A phenylalanine on a strand, beside a helix rich in leucine and methionine, marks this site on the nascent polypeptide-associated complex protein of a Thermoproteota archaeon. The binder is a 77-residue miniprotein. Every structure here, and every gain, loss or tie, is computed rather than measured.

Target: MFRRGINRETLRMLQRMGVSFENLEGVEEVVLKFKDKTIILKNPEVMVTKISGQKLYQIAASEEIEEKTEFVPNEEDIQLVMQQANATREEAINALKETEGDIASAIVLIKARKQ

Starting binder: SNNFEGWPVAVDEPLTEAQVEKFKRLLEKAQSLLREAEASDLPDEEREQSMALFERAIVALEQLIDAGERQLAAAAQ

Computed backbone of the complex, before any changes:
């Protein structure tokens, strides 16, 4: 009637093999950050498996949200590009976004467009 | 994509060829134990719970082996 021991026996067997599990409780989201996007996994099941000192995180989620991350130029760089390329604020912002913050490349890009 | 539920988690420490071979031997043992659990006379719930634990170990071992083989292949270039 009372079930006992089978999962504990299996866990002991795996532990003798150097394998152990830990479920992380209460994880609300897992965030994967890429250079140009972010993926958010909602309400995931997260398990950590340790095998001979290596940790593996296994993540299962039914819902995923992707957000595109745009580079946001700082004000000092915008003003410098505006001054050096004789450009509008909007042109400077766009050029800095296209060159991922490289001021010299942004200036060259704007000047090439004005030919 | 087809990796949706099993997003790979990067292992920062380099894996050695010896560690990958050890994981392959552990994988074979875990697969054998899974088959023994499947063939057991245990009640369905107990059998399924034991199989699930072996399957978790097998998935983890497969991912570690795959990561280690990719690391070793990249280092050989």
């Amino acid at each position: 009637m009372f079930r006992r021991g089978i999962n504990r026996e299996t866990l002991r067997m795996l532990q003798r093999m150097g394998v152990s599990f830990e479920n992380l409780e209460g994880v609300e989201e897992v965030v994967l950050k890429f250079k140009d996007k972010t993926i958010i996994l909602k309400n995931p099941e997260v398990m950590v498996t340790k095998i001979s000192g290596q940790k593996l995180y296994q993540i299962a989620a039914s819902e995923e949200i992707e957000e595109k991350t745009e580079f946001v130029p700082n004000e000092e760089d915008i003003q410098l590009v505006m001054q050096q390329a004789n450009a509008t604020r909007e042109e400077a912002i766009n050029a800095l976004k296209e060159t991922e913050g490289d001021i010299a490349s942004a200036i060259v890009l704007i000047k090439a467009r004005k030919q | 994509s087809n990796n949706f539920e099993g997003w790979p988690v990067a292992v920062d420490e380099p894996l050695t060829e010896a560690q990958v071979e050890k994981f392959k031997r552990l994988l074979e043992k875990a697969q054998s134990l899974l088959r023994e659990a499947e063939a057991s006379d245990l009640p369905d719930e107990e059998r399924e719970q034991s199989m699930a634990l072996f399957e978790r170990a097998i998935v983890a071992l497969e991912q570690l082996i795959d990561a280690g083989e990719r690391q070793l292949a990249a280092a050989a270039q």

Substitutions are always in the binder, and each design is compared with the working design, the best so far.

Q: What do Asn2→Phe + Trp7→Met do to the starting binder?

A: They are predicted to be tolerated, and the working design stays. Neither residue at loop position 2 holds a target contact, and Met7 gives up only a faint touch on target Ile59.

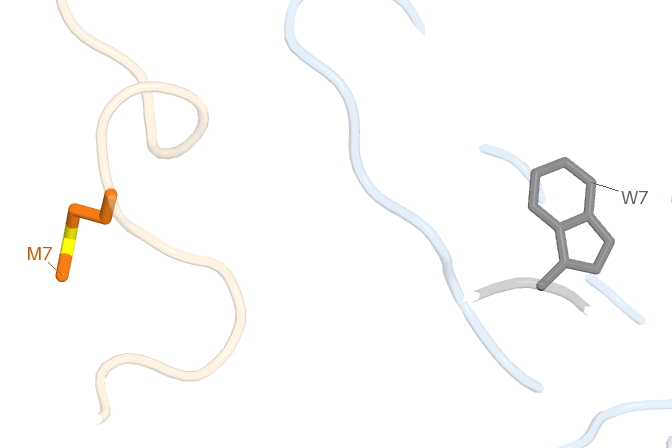
Trp7→Met, with no target residue near enough to draw; close-ups show old side chains gray, new ones orange and target residues blue. Dashes in these pictures mark polar contacts in a single prediction; the description keeps to bonds found in a majority of the models.

Q: What about Phe4→Ile + Leu15→Tyr?

A: The calculation is about indifferent, so neither is kept. Loop position 4 has no steady contact before or after, and Tyr15 rests against target Gln54 as leucine does.

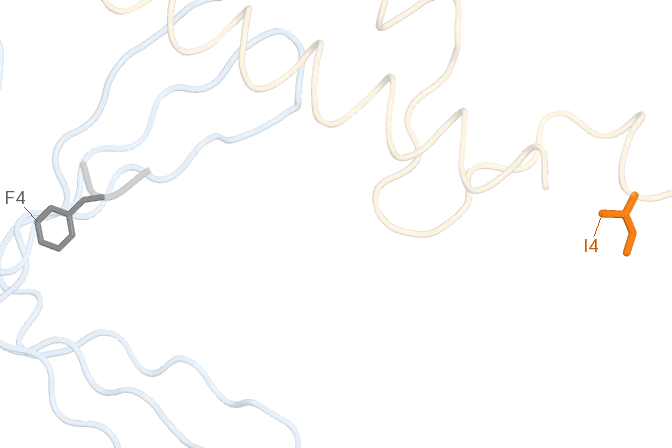
Phe4→Ile, with no target residue near enough to draw.

Q: How does Val9→Pro + Ala30→Lys fare?

A: It is predicted to be severely damaging, leaving no reliable pose. Val9, on the binder's strand, only grazes target Leu56, and Ala30, on its first helix, grazes target Met17. Proline lacks the backbone NH used in strand pairing, a possible cause, though lysine may contribute.

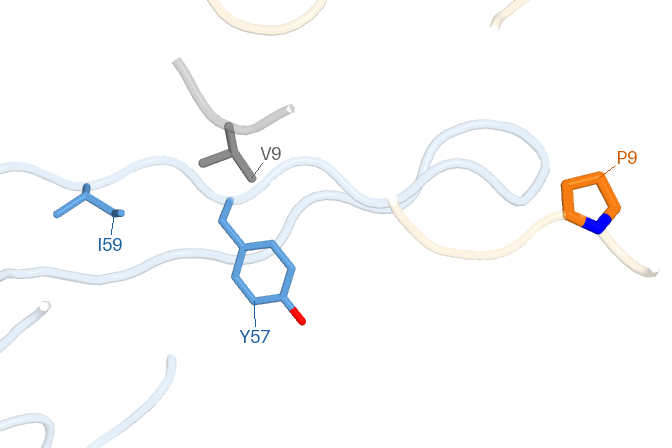
Val9→Pro laid onto the earlier pose, with target Tyr57 and Ile59.

Q: What follows from Leu33→Met + Ala60→His?

A: The calculation strongly disfavors them and cannot place the binder confidently. Leu33 had leaned on target Met13, and Ala60, on the second helix, on target Thr49. Histidine may be too bulky for alanine's space.

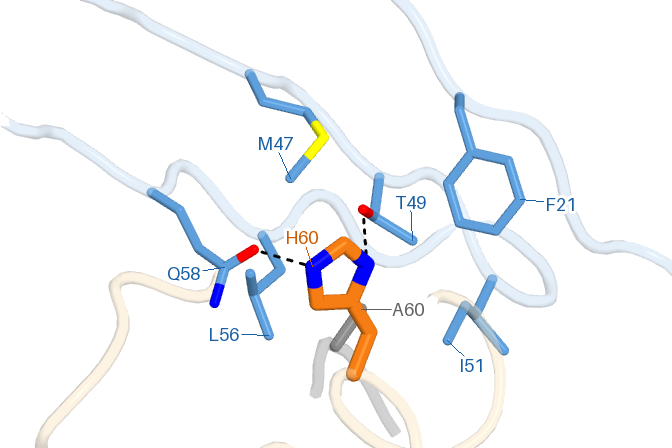
Ala60→His, with target Met47, Thr49 and Leu56.

Q: What happens with Pro8→Lys + Glu13→Arg?

A: This pair is predicted to boost binding and becomes the working design. Pro8 had no steady contact. Lys8 lies against target Leu32 and Leu41, forms a salt bridge with target Glu64, and hydrogen-bonds backbone to backbone with target Ile59, plausibly because a strand NH is now available.

Glu13 only brushed target Gln54, whereas Arg13 bonds to that residue through its own backbone and also to the backbone of target Gly53. Binder Phe4 newly meets target Met47 and Gln58, and binder Trp7 meets target Glu45. Either substitution could drive the gain.

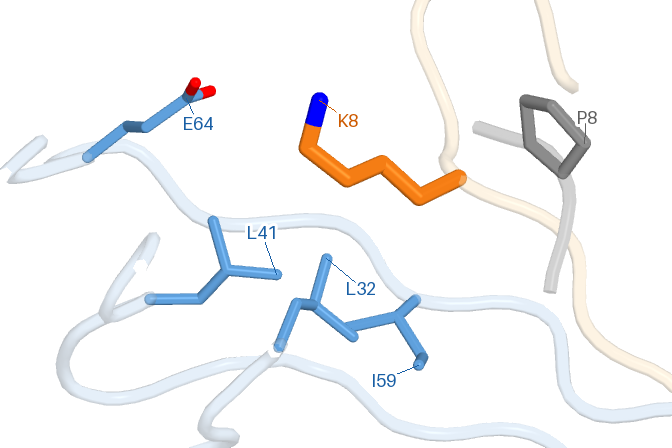
Pro8→Lys, with target Leu32, Leu41, Ile59 and Glu64.

Q: And Leu15→Phe + Ala57→Gly?

A: These are expected to hurt badly, and no dependable pose emerges. Leu15 had contacted target Gln54, while Ala57 lightly touched target Leu14, Val19 and Phe21. Since tyrosine was tolerated at 15, suspicion falls on glycine, which removes a methyl group and tends to loosen helices.

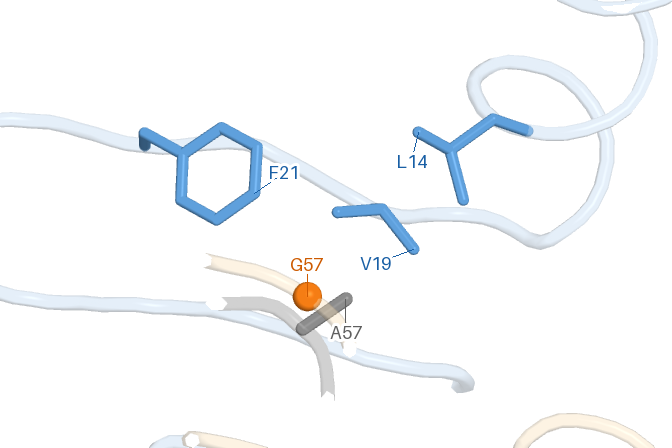
Ala57→Gly, with target Leu14, Val19 and Phe21.

Q: What is the effect of Val9→Pro + Ala10→Glu?

A: They are predicted to diminish binding. Val9's contact with target Leu56 disappears, as does Ala10's backbone pairing with target Tyr57, and binder Phe4 and Trp7 lose contacts too. Both designs containing Pro9 do poorly, consistent with a disrupted strand.

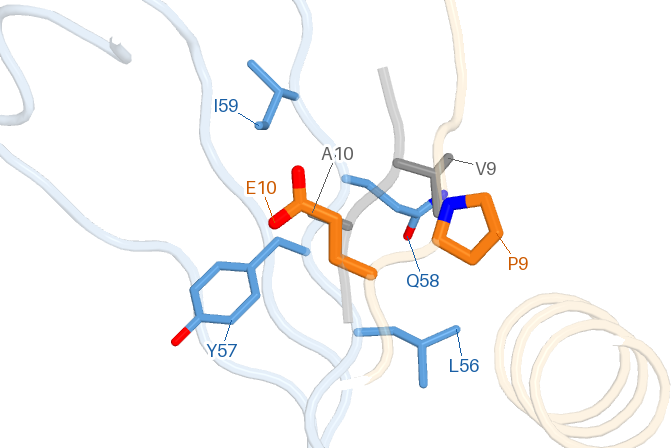
Val9→Pro + Ala10→Glu, with target Leu56, Tyr57, Gln58 and Ile59.

Q: Where does Val11→Thr + Ala60→Gly lead?

A: It is disfavored by the calculation. On the strand, Val11 skims target Gln54, Lys55 and Leu56, but Thr11 skims only Gln54. Gly60 loses alanine's fit against target Thr49. Together with the histidine design, this suggests that position 60 suits a small side chain.

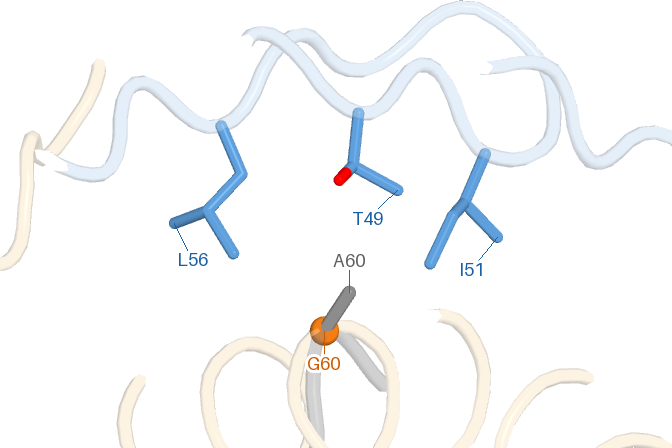
Ala60→Gly, with target Thr49, Ile51 and Leu56.

Q: What comes of Lys8→Phe + Arg13→Lys?

A: Predicted binding is about unchanged, and the working design stands. Phe8 loses the salt bridge but still touches target Leu32, Leu41 and Glu64 and pairs with target Ile59. Lys13 reproduces arginine's hydrogen bonds. The salt bridge thus seems dispensable when packing and backbone bonds survive.

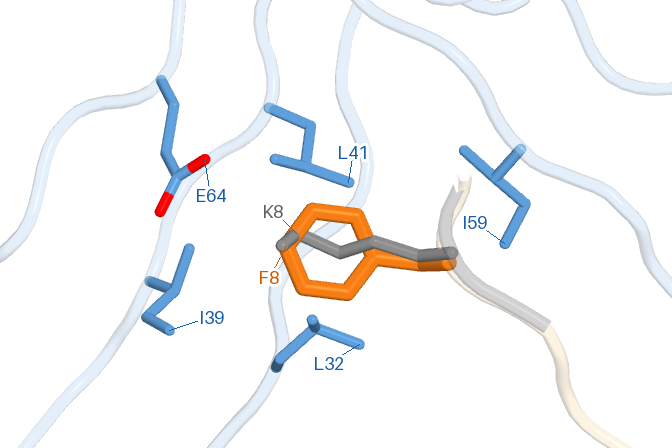
Lys8→Phe, with target Leu32, Leu41, Ile59 and Glu64.

Q: How do Leu15→Val + Leu26→Lys perform?

A: They are predicted to be advantageous and join the working design. Val15 retains only slight contact with target Gln54. On the first helix, Leu26 lay against target Met17, whereas Lys26 hydrogen-bonds to its backbone. An exposed carbonyl near the end of a target helix may suit lysine's positive tip, though neither substitution is tested alone. Binder Glu46 and Leu64 gain contacts with target Ile6 and Gln54 respectively, while binder Lys22 loses its bond to target Ser52.

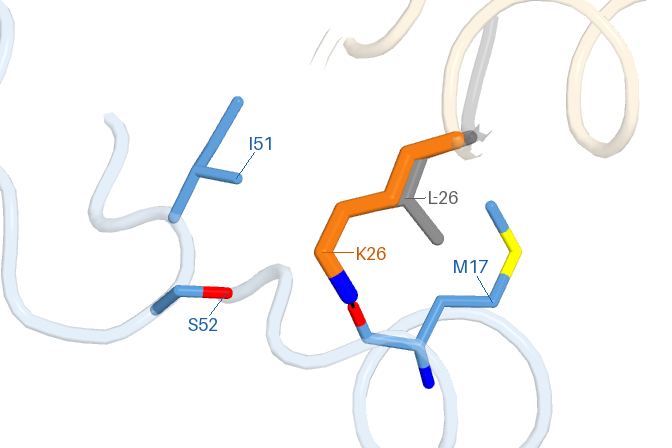
Leu26→Lys, with target Met17, Ile51 and Ser52.

Q: What do Lys26→Phe + Arg56→Pro bring?

A: They are predicted to diminish binding sharply. Phe26 trades the hydrogen bond for nonpolar contact with target Met17 and Ile51. Pro56 still touches target Phe21 but loses arginine's contact with target Met47 and its bond to target Asn23. Proline probably also distorts the second helix, and binder Glu36 now sits near the like charge of target Glu9.

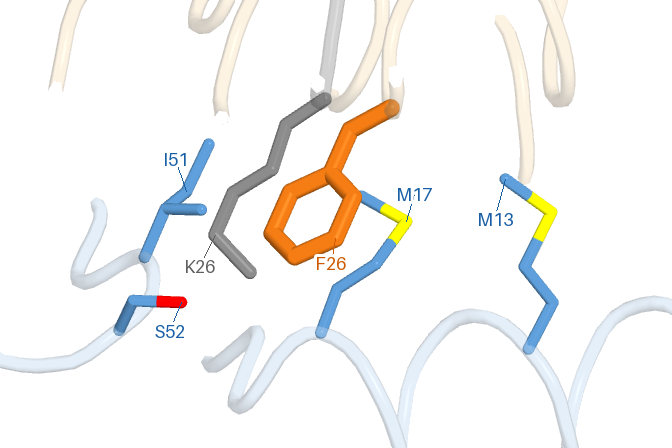
Lys26→Phe, with target Met13, Met17 and Ile51.

Q: What about Asp12→Lys + Lys26→Gln?

A: The calculation disfavors this design heavily. Asp12, in the loop after the strand, hydrogen-bonds to target Gln54 and to the backbone of target Lys55, but Lys12 holds no steady contact. Gln26 preserves the bond to target Met17 and adds one to target Ser52, so position 12 is the likelier cause.

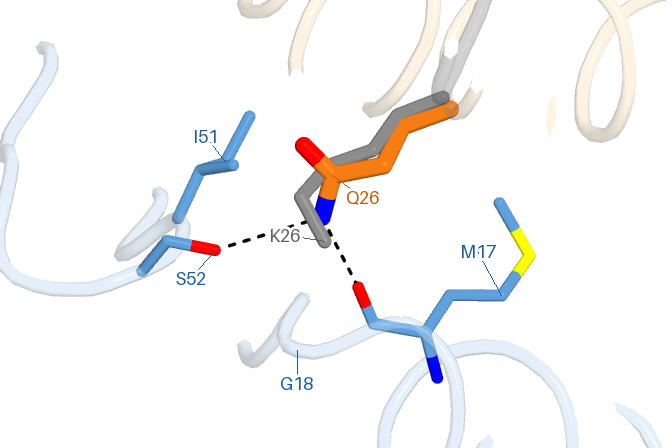
Lys26→Gln, with target Met17, Gly18 and Ser52.

Q: How does Arg13→Val + Arg56→Lys turn out?

A: It is expected to hurt. Val13 loses the bonds to target Gly53 and Gln54. Lys56 stays against target Phe21 and Met47 but no longer bonds to target Asn23. Binder Trp7 also shifts toward target Leu32, Ile39 and Leu41. Either set of lost bonds could matter.

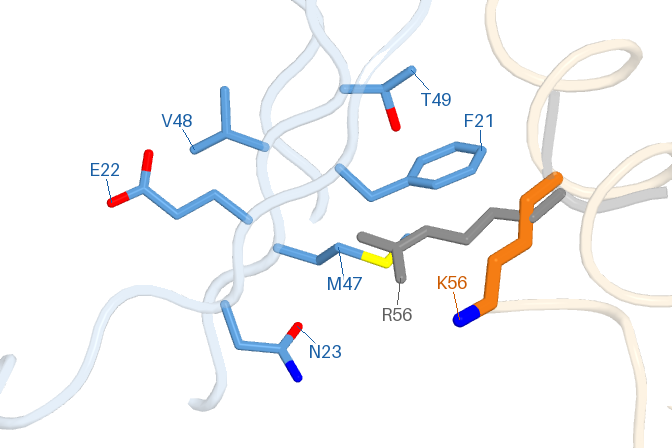
Arg56→Lys, with target Phe21, Asn23 and Met47.

Q: What results from Phe4→Val + Asp12→Tyr?

A: The pair is predicted to be damaging. Val4 reaches neither target Met47 nor Gln58, both touched by Phe4 in the working design. Tyr12 merely rests on target Gln54, without aspartate's hydrogen bonds, and binder Arg13 loses its bond to target Gly53.

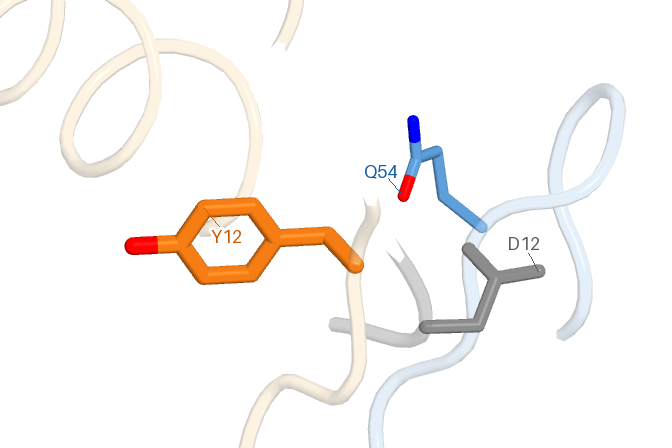
Asp12→Tyr, with target Gln54.

Q: And Arg56→Phe + Gln63→Thr?

A: These are disfavored by the calculation. Both second-helix positions keep their packing, Phe56 against target Phe21 and Met47, and Thr63 against target Leu56. Yet the hydrogen bonds to target Asn23 and Gln58 vanish, suggesting that long side chains with polar tips serve better here.

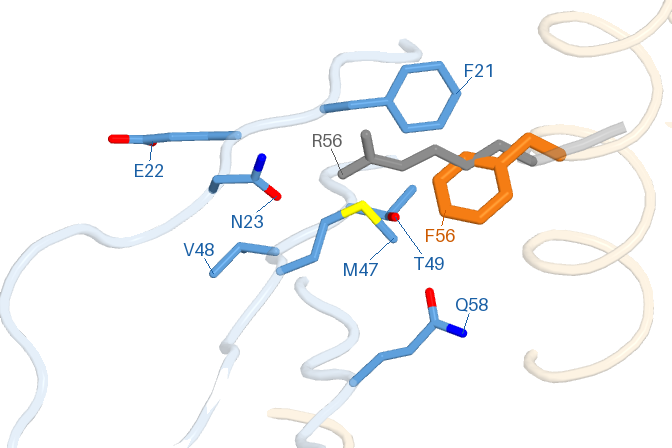
Arg56→Phe, with target Phe21, Asn23 and Met47.

Q: What do Asp12→Leu + Pro14→Ala do?

A: They are expected to hurt binding. Leu12 touches target Gln54 without aspartate's bonds, and Ala14 loses proline's faint contact with that residue. Every replacement of Asp12 forfeits the pairing with target Lys55, so aspartate may hold this loop in shape.

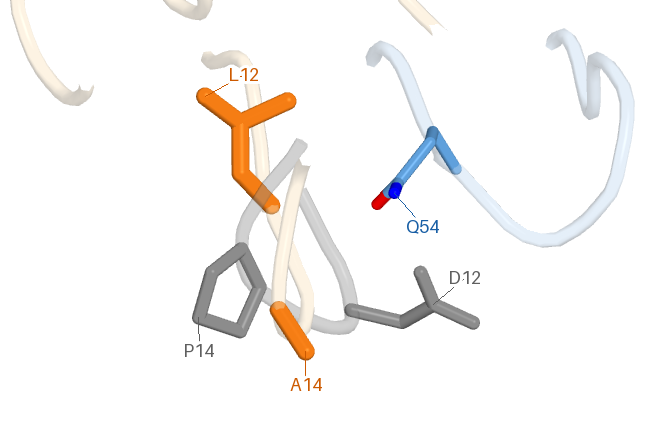
Asp12→Leu + Pro14→Ala, with target Gln54.

Q: How does Glu46→Gln + Ala57→Arg fare?

A: It is predicted to be highly damaging, with no trustworthy pose. On the second helix, Glu46 had touched target Ile6, and Ala57 sat against target Phe21. A long, charged arginine probably cannot fit that nonpolar space, although the other substitution may share the blame.

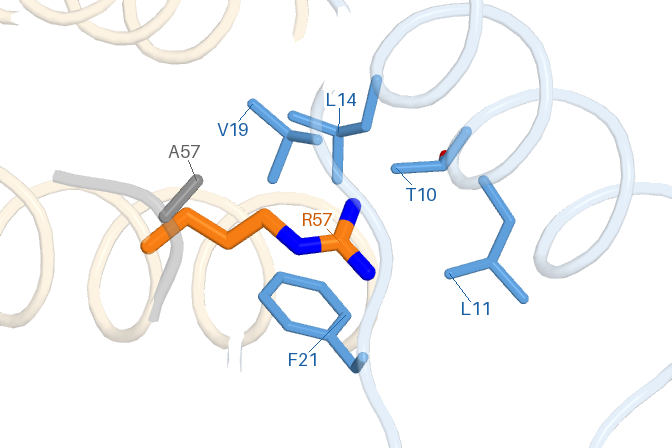
Ala57→Arg laid onto the earlier pose, with target Leu11, Leu14, Val19 and Phe21.

The best design overall carries Pro8→Lys + Glu13→Arg + Leu15→Val + Leu26→Lys. The calculation favors it by a wide margin over the start and models its interface confidently.

Final binder: SNNFEGWKVAVDRPVTEAQVEKFKRKLEKAQSLLREAEASDLPDEEREQSMALFERAIVALEQLIDAGERQLAAAAQ

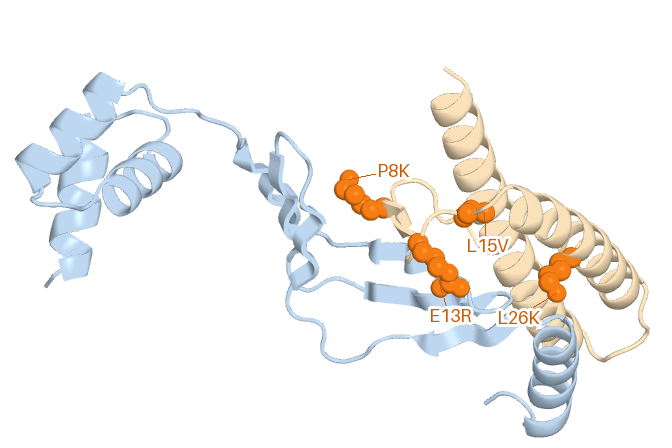
The final complex, with the target pale blue, the binder pale orange and side chains that differ from the start as orange spheres.

The predictions favor a binder that pairs a strand with the target's, joining binder positions 8, 10 and 12 to target Ile59, Tyr57 and Lys55. Position 8 accepts lysine or phenylalanine, 12 appears to need aspartate, and 13 suits arginine or lysine. Binder Phe4 and Trp7 add aromatic cover around target Met47 and Gln58.

On the second helix, Leu53, Phe54, Leu61 and Leu64 supply nonpolar packing, although none is varied here, and alanine is favored at 57 and 60. Long side chains with polar tips suit positions 26, 56 and 63, reaching the backbone of target Met17, target Asn23 and target Gln58 respectively.

Because substitutions come in pairs, these preferences are inferences. They argue against proline in the strand or the second helix, against glycine or bulk at 57 and 60, and against trading the hydrogen bonds at 12, 13 and 56 for nonpolar contact alone.